Interviewer: A proline set into a helix marks this site on the target, a putative quinol monooxygenase from Actinomyces massiliensis.

The target sequence is: MITIVATFSIPEDNRERFIELAHRLAAGSRAEAGNASYRFVISREDAGVFAFIEEWADTAAVDSHNASEHFTALVPRMVELSDSAPVITQYEEV

The starting design, an 87-residue minibinder, is: NETPEERIMRELFIIAWGLLQAAQRTRSIETVEEILRTLEGIREAMEAMGEEVDDEASRAYRAMLRIVIRYVERRIRRLRRRERRRR

Modelled complex:
């Protein structure tokens, strides 16, 4: 089981558009066979900070997700809306 | 509603993202440096296409590629640090 936390910082004018794209990304990601969970969340401390908290079965599932149409079509647009490079960190349970 | 140019940029991004994953899986500094050179070539191709097709999708793919390159550069620095420790 691989946990991924991807964090985005979004300026106010871009938030409505970003949220729209994020919901589409989440819907597509949850439909993947290797996805155990895919959550889109907003920071309680900073209204411009959002995260995806993702659970994937294994490395092959992550590789499949990274090659998917919803990832490759949506994530670049979501990055363009960001005011900084997103932070993506991967974890394994110990 | 993807144009042929947008499709080519998306396909180039798919290749670039795969190269990033390959860079993260190897310990060979020489291999990661070769990956970086390939990514820089892809960036140049996308920039040239972006001058002819300057739309939201094109800008997004170019911006994402710059981030991919930054991650590969970070990987190289981490590997070089590890090599220096080994003596």
């Amino acid at each position: 089981m691989i946990t991924i936390v991807a964090t985005f910082s979004i300026p106010e004018d871009n938030r409505e558009r970003f949220i729209e794209l994020a919901h589409r990304l989440a819907a597509g990601s949850r439909a993947e066979a290797g996805n155990a969970s895919y959550r889109f969340v907003i920071s309680r401390e900073d209204a411009g900070v959002f995260a995806f908290i993702e659970e994937w079965a294994d490395t092959a599932a992550v590789d499949s997700h990274n090659a998917s149409e919803h990832f490759t079509a949506l994530v670049p647009r979501m990055v363009e809306l960001s005011d900084s490079a997103p932070v993506i960190t991967q974890y394994e349970e110990v | 509603n993807e144009t042929p140019e947008e499709r080519i940029m998306r396909e180039l991004f798919i290749i670039a993202w795969g190269l990033l994953q390959a860079a993260q899986r190897t310990r060979s500094i020489e291999t990661v440096e070769e990956i970086l050179r390939t990514l820089e070539g892809i960036r140049e191709a996308m920039e040239a296409m972006g001058e002819e097709v300057d739309d939201e999708a094109s800008r997004a793919y170019r911006a994402m590629l710059r981030i991919v390159i930054r991650y590969v550069e970070r990987r190289i620095r981490r590997l070089r640090r590890r090599e220096r420790r080994r003596r």

How do the two meet?

Designer: Every structure and outcome here is computed, with each design judged at its modelled interface, and nothing is measured. The proline is the target's P76, and the binder surrounds it with F13 from helix 1 and A60, Y61 and M64 from helix 3. Helix 1 also lies against the target's N66, F71 and T72, while helix 3 runs on toward the target loop holding A85 and P86.

Interviewer: The first trial is R59H+Y71L. What happens?

Designer: It is predicted to bind far worse than the start. Both positions are on binder helix 3, where R59 grazes the target's E80 and Y71 hydrogen bonds to the backbone of the target's P86. The variant has no reliable pose. Histidine is mostly uncharged and leucine has no hydroxyl, so either change could be responsible.

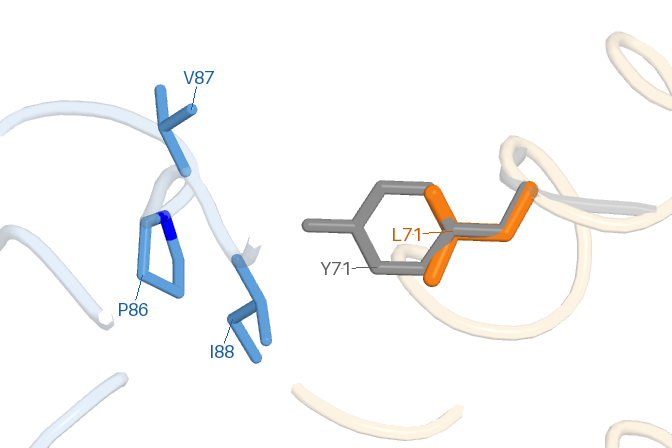
Y71L laid onto the earlier pose, with the old side chain gray, the new one orange and target residues P86, V87 and I88 blue. The close-ups each come from a single predicted structure, whose polar contacts are dashed; only those that persist from model to model count as bonds in the text.

Interviewer: What about F13M+R25H?

Designer: The predicted effect is strongly negative. On binder helix 1, F13 rests against the target's F71, T72 and P76, and R25 forms a salt bridge with the target's D63. The mutations remove an aromatic ring and a dependable positive charge together, and the binder can no longer be placed with confidence. Their shares of the loss can't be separated.

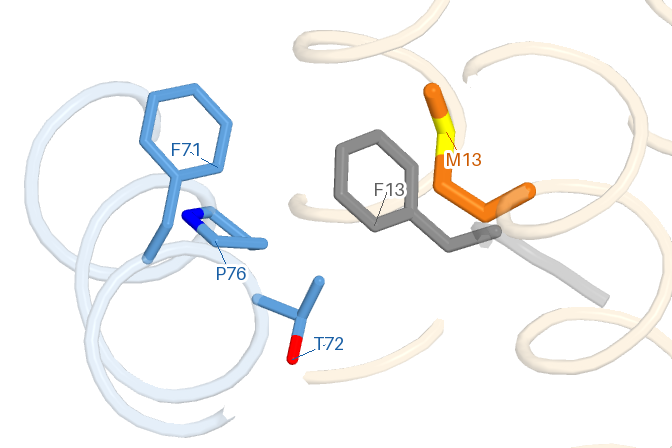
F13M beside target residues F71, T72 and P76.

Interviewer: And F13V alone?

Designer: That is predicted to bind much worse than the start, with no trustworthy pose. Valine is hydrophobic but far shorter than phenylalanine. With the neighbours it has in the starting design, it probably can't replace the ring's packing against the target's F71, T72 and P76.

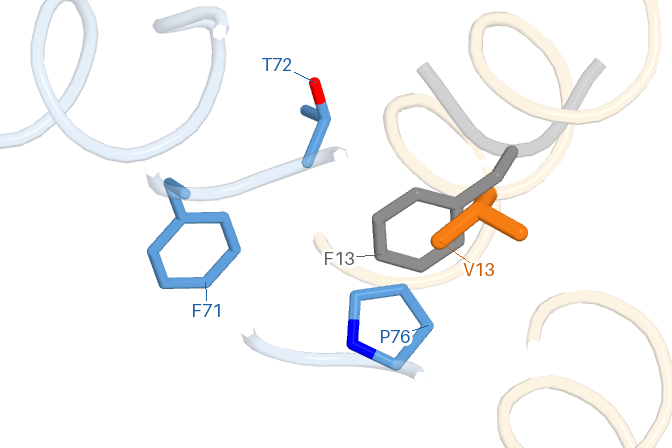
F13V with the target's F71, T72 and P76.

Interviewer: How does E56F fare?

Designer: Predicted binding is far worse. E56, on binder helix 3, makes only light contact with the target's R17 and R77, but opposite charges attract without close packing. Phenylalanine gives up that attraction, which may be why the variant has no settled position on the target.

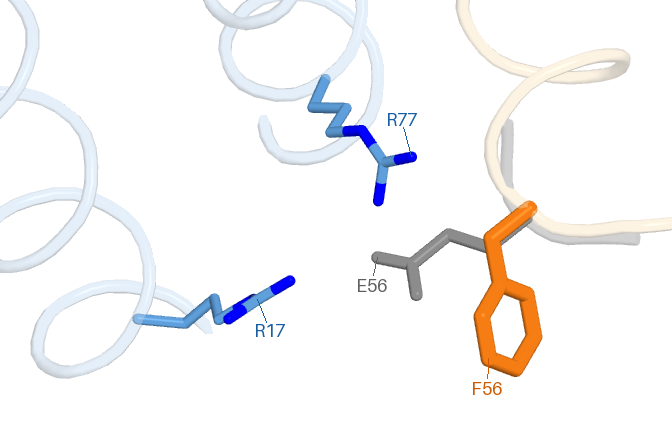
E56F laid onto the earlier pose, near target residues R17 and R77.

Interviewer: What does Y71K do?

Designer: It has a large negative predicted effect. Lysine could in principle donate a hydrogen bond to the backbone of the target's P86, as the binder's tyrosine does, yet no convincing complex emerges. A flexible, charged chain seems a poor substitute for a rigid ring here.

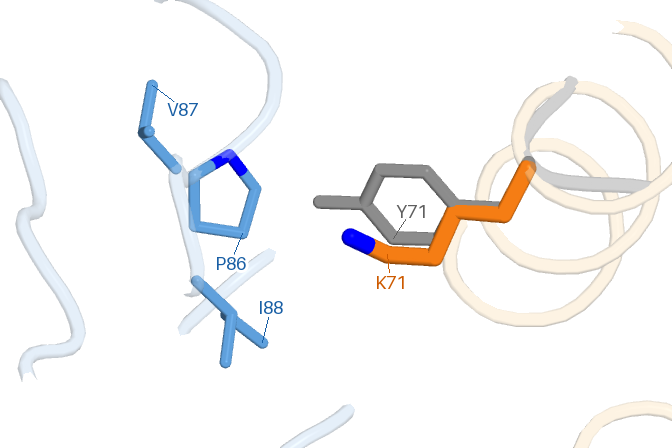
Y71K overlaid on the earlier pose, with the target's P86, V87 and I88.

Interviewer: And the combination E56K+R59L?

Designer: It is predicted to bind far worse, and its placement is uncertain. The binder's K56 would bring a positive charge toward the target's R17 and R77, while L59 removes the positive charge near the target's E80. Both plausibly spoil the charge match, though neither is isolated here.

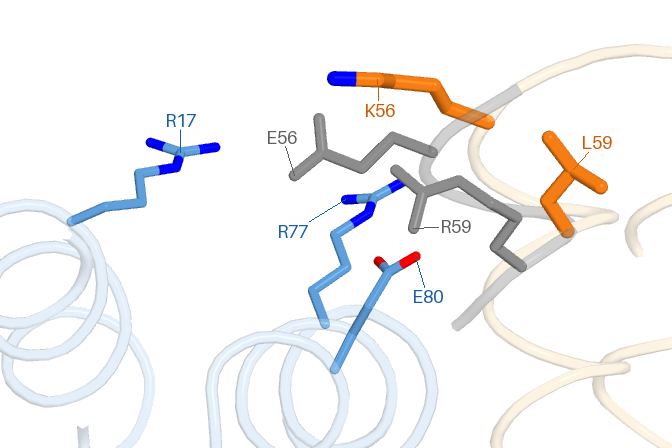
E56K+R59L with target residues R17, R77 and E80.

Interviewer: What is the result for E56I?

Designer: The predicted effect is again strongly negative, with no dependable pose. Isoleucine is smaller than phenylalanine but equally unable to pair with the target's R17 and R77. That points to the missing carboxylate more than to the bulk of a ring.

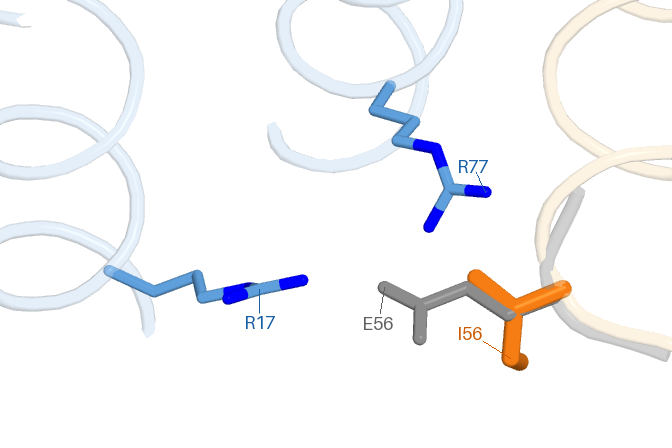
E56I placed on the earlier pose, beside the target's R17 and R77.

Interviewer: How about R59K+A60I?

Designer: This variant is predicted to bind much worse, and its contacts can't be resolved. Lysine keeps the charge near the target's E80, with less reach. The binder's A60 sits against the target's P76 and R77, where a branched isoleucine may not fit. Crowding is a reasonable guess, but the lysine could contribute too.

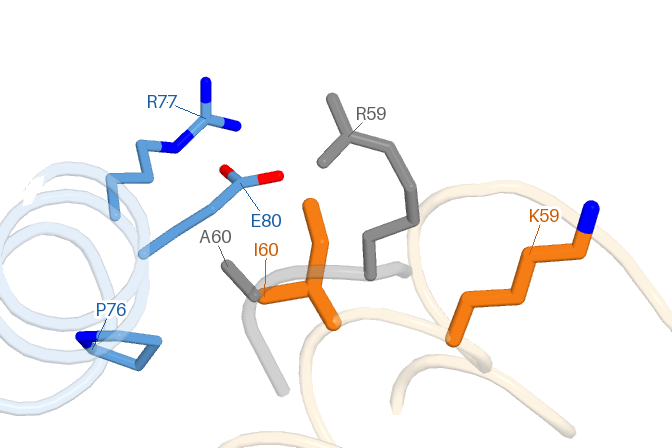
R59K+A60I with target residues P76, R77 and E80.

Interviewer: What comes of E56R?

Designer: A large drop in predicted binding. An acid near the target's R17 and R77 becomes another arginine, and the binder finds no clear pose. Repulsion between like charges is the natural inference.

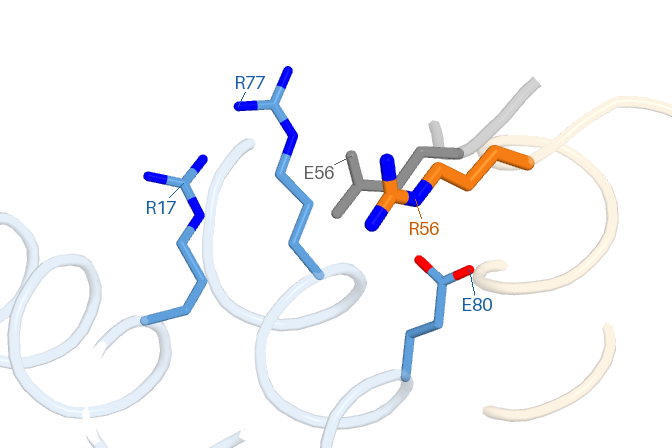
E56R near the target's R17, R77 and E80.

Interviewer: And F13D+E56Q?

Designer: The predicted effect is heavily negative, leaving no credible complex. Aspartate would put a charge against the target's nonpolar F71 and P76, where shedding water is costly. Glutamine keeps roughly the shape of the binder's E56 but offers the target's arginines no charge. Either could be enough.

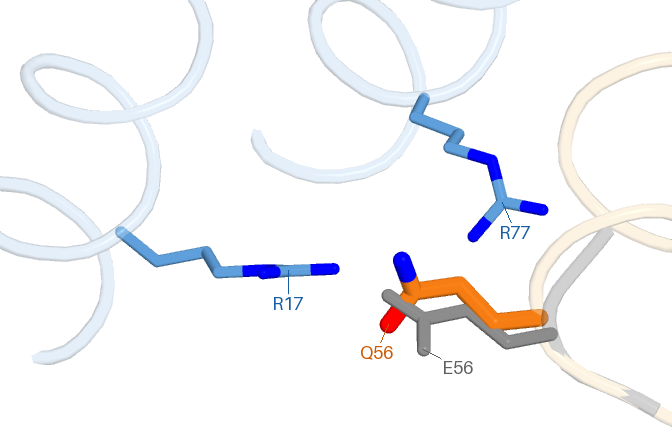
E56Q laid onto the earlier pose, with target residues R17 and R77.

Interviewer: What does F13L give?

Designer: It is predicted to bind far worse, with its position on the target unresolved. Leucine is larger than valine, yet it also fails to stand in for the ring against the target's F71, T72 and P76. In the starting arrangement, being hydrophobic is apparently not sufficient.

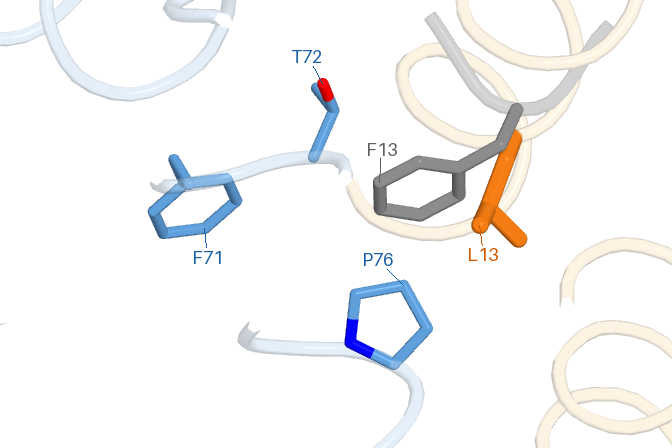
F13L beside the target's F71, T72 and P76.

Interviewer: How does A63F turn out?

Designer: Much worse for predicted binding. A63, on binder helix 3, has no consistent target contact to lose, and the variant has no reliable pose, so the contacts don't explain this. A large ring might obstruct the helix's approach to the target's V79 and E80.

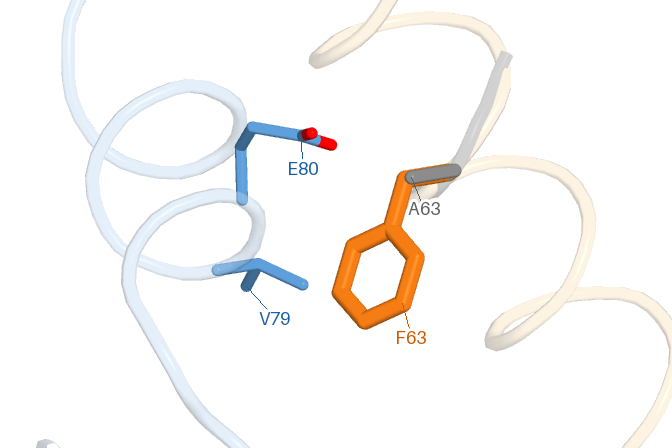
A63F overlaid on the earlier pose, near target residues V79 and E80.

Interviewer: What about Q21K?

Designer: Its predicted effect is strongly negative. Q21, on binder helix 1, only brushes the target's N66, yet with lysine the complex becomes uncertain. The added charge may be unwelcome, but so slight a contact doesn't establish a cause.

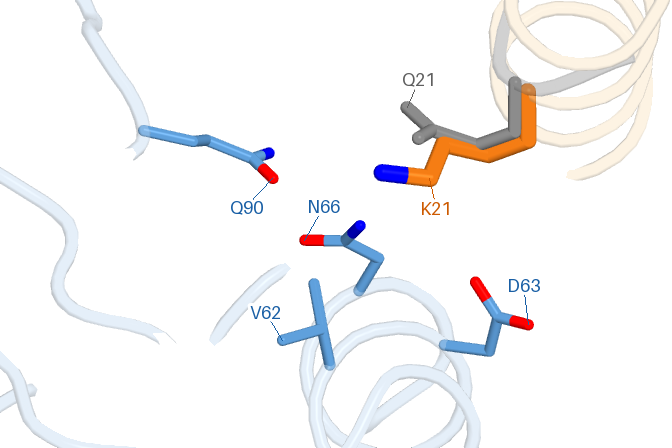
Q21K placed on the earlier pose, with the target's V62, D63, N66 and Q90.

Interviewer: And Y71F?

Designer: It is predicted to bind far worse, with no well-defined pose. Only the hydroxyl is removed, the group that bonds to the backbone of the target's P86. This suggests that the starting pose leans on that bond. The start remains the best design so far.

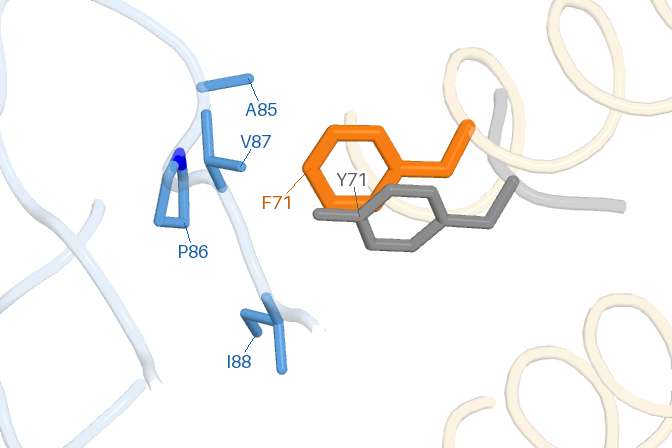
Y71F with target residues A85, P86, V87 and I88.

Interviewer: What happens with W17Y?

Designer: It is predicted to bind better. On binder helix 1, tyrosine lies against the target's N66 and F71 just as tryptophan does, so the contacts don't reveal why. A smaller ring with a polar tip may suit that partly polar, partly aromatic surface. W17Y is carried forward.

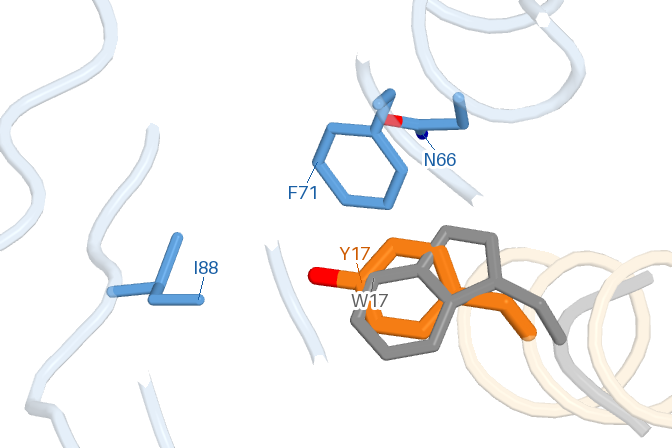
W17Y beside the target's N66, F71 and I88.

Interviewer: On top of W17Y, what does I42V+Y61A do?

Designer: The predicted effect is positive, and both mutations are kept. Position 42, on binder helix 2, has no stable target contact before or after. The binder's Y61 hydrogen bonds to the backbone of the target's T72 and leans on P76, whereas alanine only skims that proline.

The pose also shifts. Binder F13 gains contact with target V75, binder Y17 with target I88, and binder L20 with target A85. In exchange, Y17 leaves the target's N66, binder R25 loses its salt bridge to target D63, and binder Y71 loses its bond to target P86. Removing the bulky Y61 may let the binder settle into better hydrophobic packing, although no variant separates that from I42V.

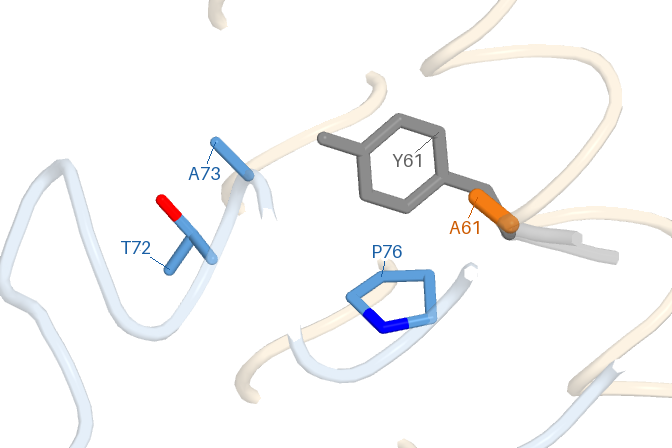
Y61A with target residues T72, A73 and P76.

Interviewer: From there, how does M64I fare?

Designer: It is predicted to bind far worse than the best design so far. On binder helix 3, M64 spans the target's P76 and V79, while isoleucine reaches only V79. Binder I67 also loses contact with target E80, and binder R74 loses a hydrogen bond to target S84. Methionine's long, flexible chain seems to fill a space that a shorter, branched one can't, so M64 stays.

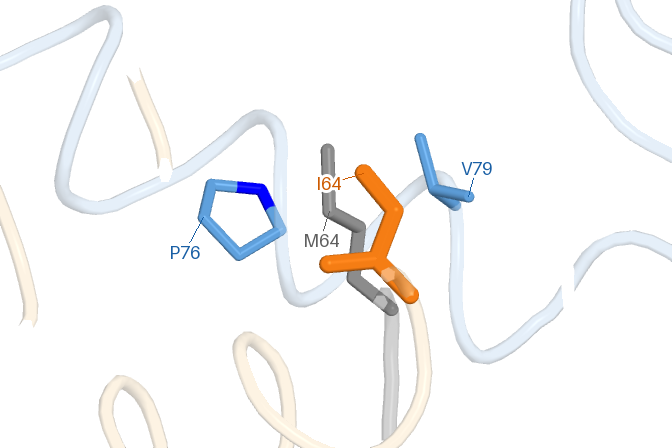
M64I beside the target's P76 and V79.

Interviewer: What about F13V, now on the design carrying W17Y+I42V+Y61A?

Designer: This time it is predicted to bind better, and it is carried forward. The binder's F13 touches the target's F71, T72, V75 and P76, and valine keeps only P76. But the binder's Y17, one helical turn away, gains the target's V75 and regains N66. The bond from binder R74 to target S84 is lost, so it appears dispensable.

The same mutation is strongly unfavorable in the starting design. A likely reading is that, in the shifted pose, a smaller residue at binder position 13 lets the tyrosine settle closer and take over some of the packing.

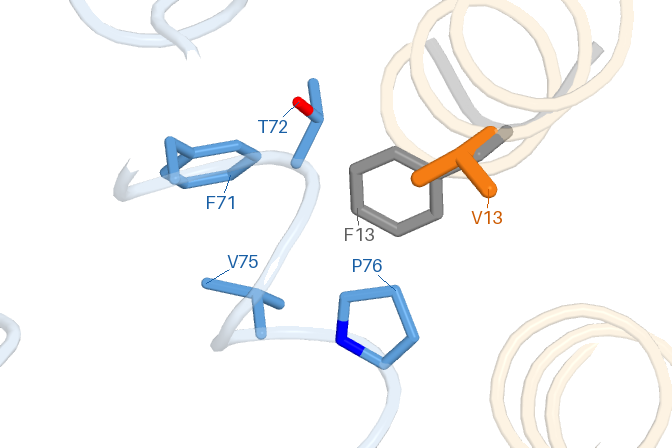
F13V with target residues F71, T72, V75 and P76.

Interviewer: And I8T+R25Q?

Designer: Predicted binding is essentially unchanged, and the mutations are not kept. Both are on binder helix 1. Position 8 has no lasting target contact with either residue, and position 25 only grazes the target's Q90 either way. A hydrogen bond from binder Q21 to target Q90 disappears at no evident net cost.

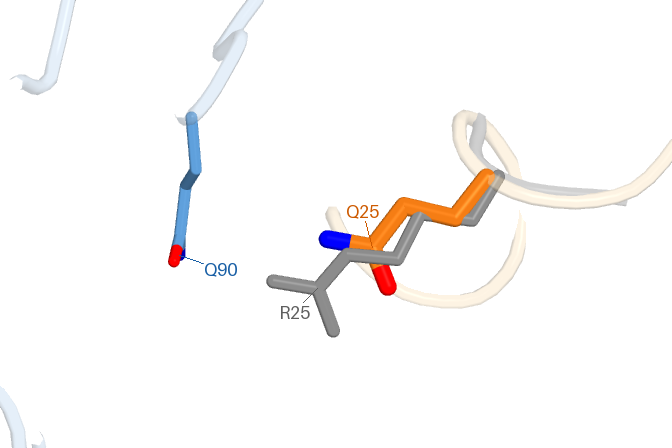
R25Q near the target's Q90.

Interviewer: Which design is best overall?

Designer: The one carrying F13V+W17Y+I42V+Y61A. It is predicted to bind far better than the start, and its interface is modelled with confidence.

Its sequence is: NETPEERIMRELVIIAYGLLQAAQRTRSIETVEEILRTLEGVREAMEAMGEEVDDEASRAARAMLRIVIRYVERRIRRLRRRERRRR

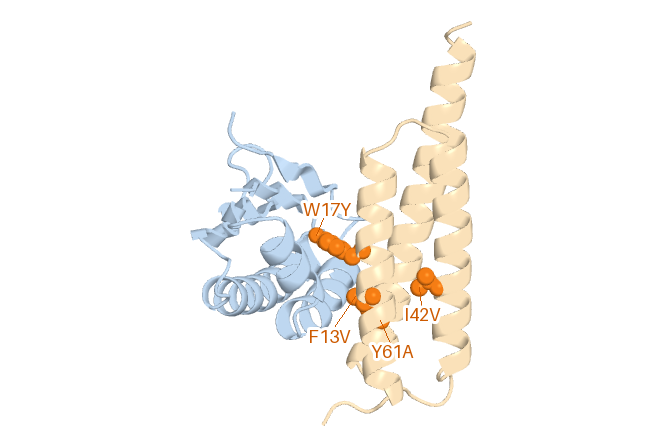
The whole final complex, with the target pale blue, the binder pale orange and the side chains that differ from the start as orange spheres.

Interviewer: So what does this target want from a binder?

Designer: The predictions favor a closely fitted hydrophobic core with matched charges at its edge. On binder helix 1, tyrosine at 17 covers the target's N66, F71, V75 and I88, with a small V13 beside it on the target's P76. The binder's aliphatic I14 meets target A67 and T72, and its L20 meets target A85, P86 and I88. Hydrogen bonds run from binder R10 to the target backbone at A67, from binder Q24 to that backbone at P86 and I88, and from binder Q21 to target Q90. Positions 10, 14, 20 and 24 are never mutated, so their roles rest on the modelled structure alone.

On binder helix 3, the predictions favor a long, flexible M64 across the target's P76 and V79, and alanines at 60, 61 and 63, though the evidence for 60 and 61 comes from paired mutations. The binder's I67 and Y71 extend the packing to the target's A85. An acid at binder position 56 forms salt bridges with the target's R17 and R77, and binder R59 pairs with target E80.

The predictions argue against a neutral or positive residue at binder position 56, bulk at 63 and probably 60, and isoleucine at 64. In the starting pose, they also disfavor lysine at 21 and replacing Y71. Position 13 depends on its neighbours: phenylalanine is favored in the starting design, and valine once Y17 is present and the pose has shifted.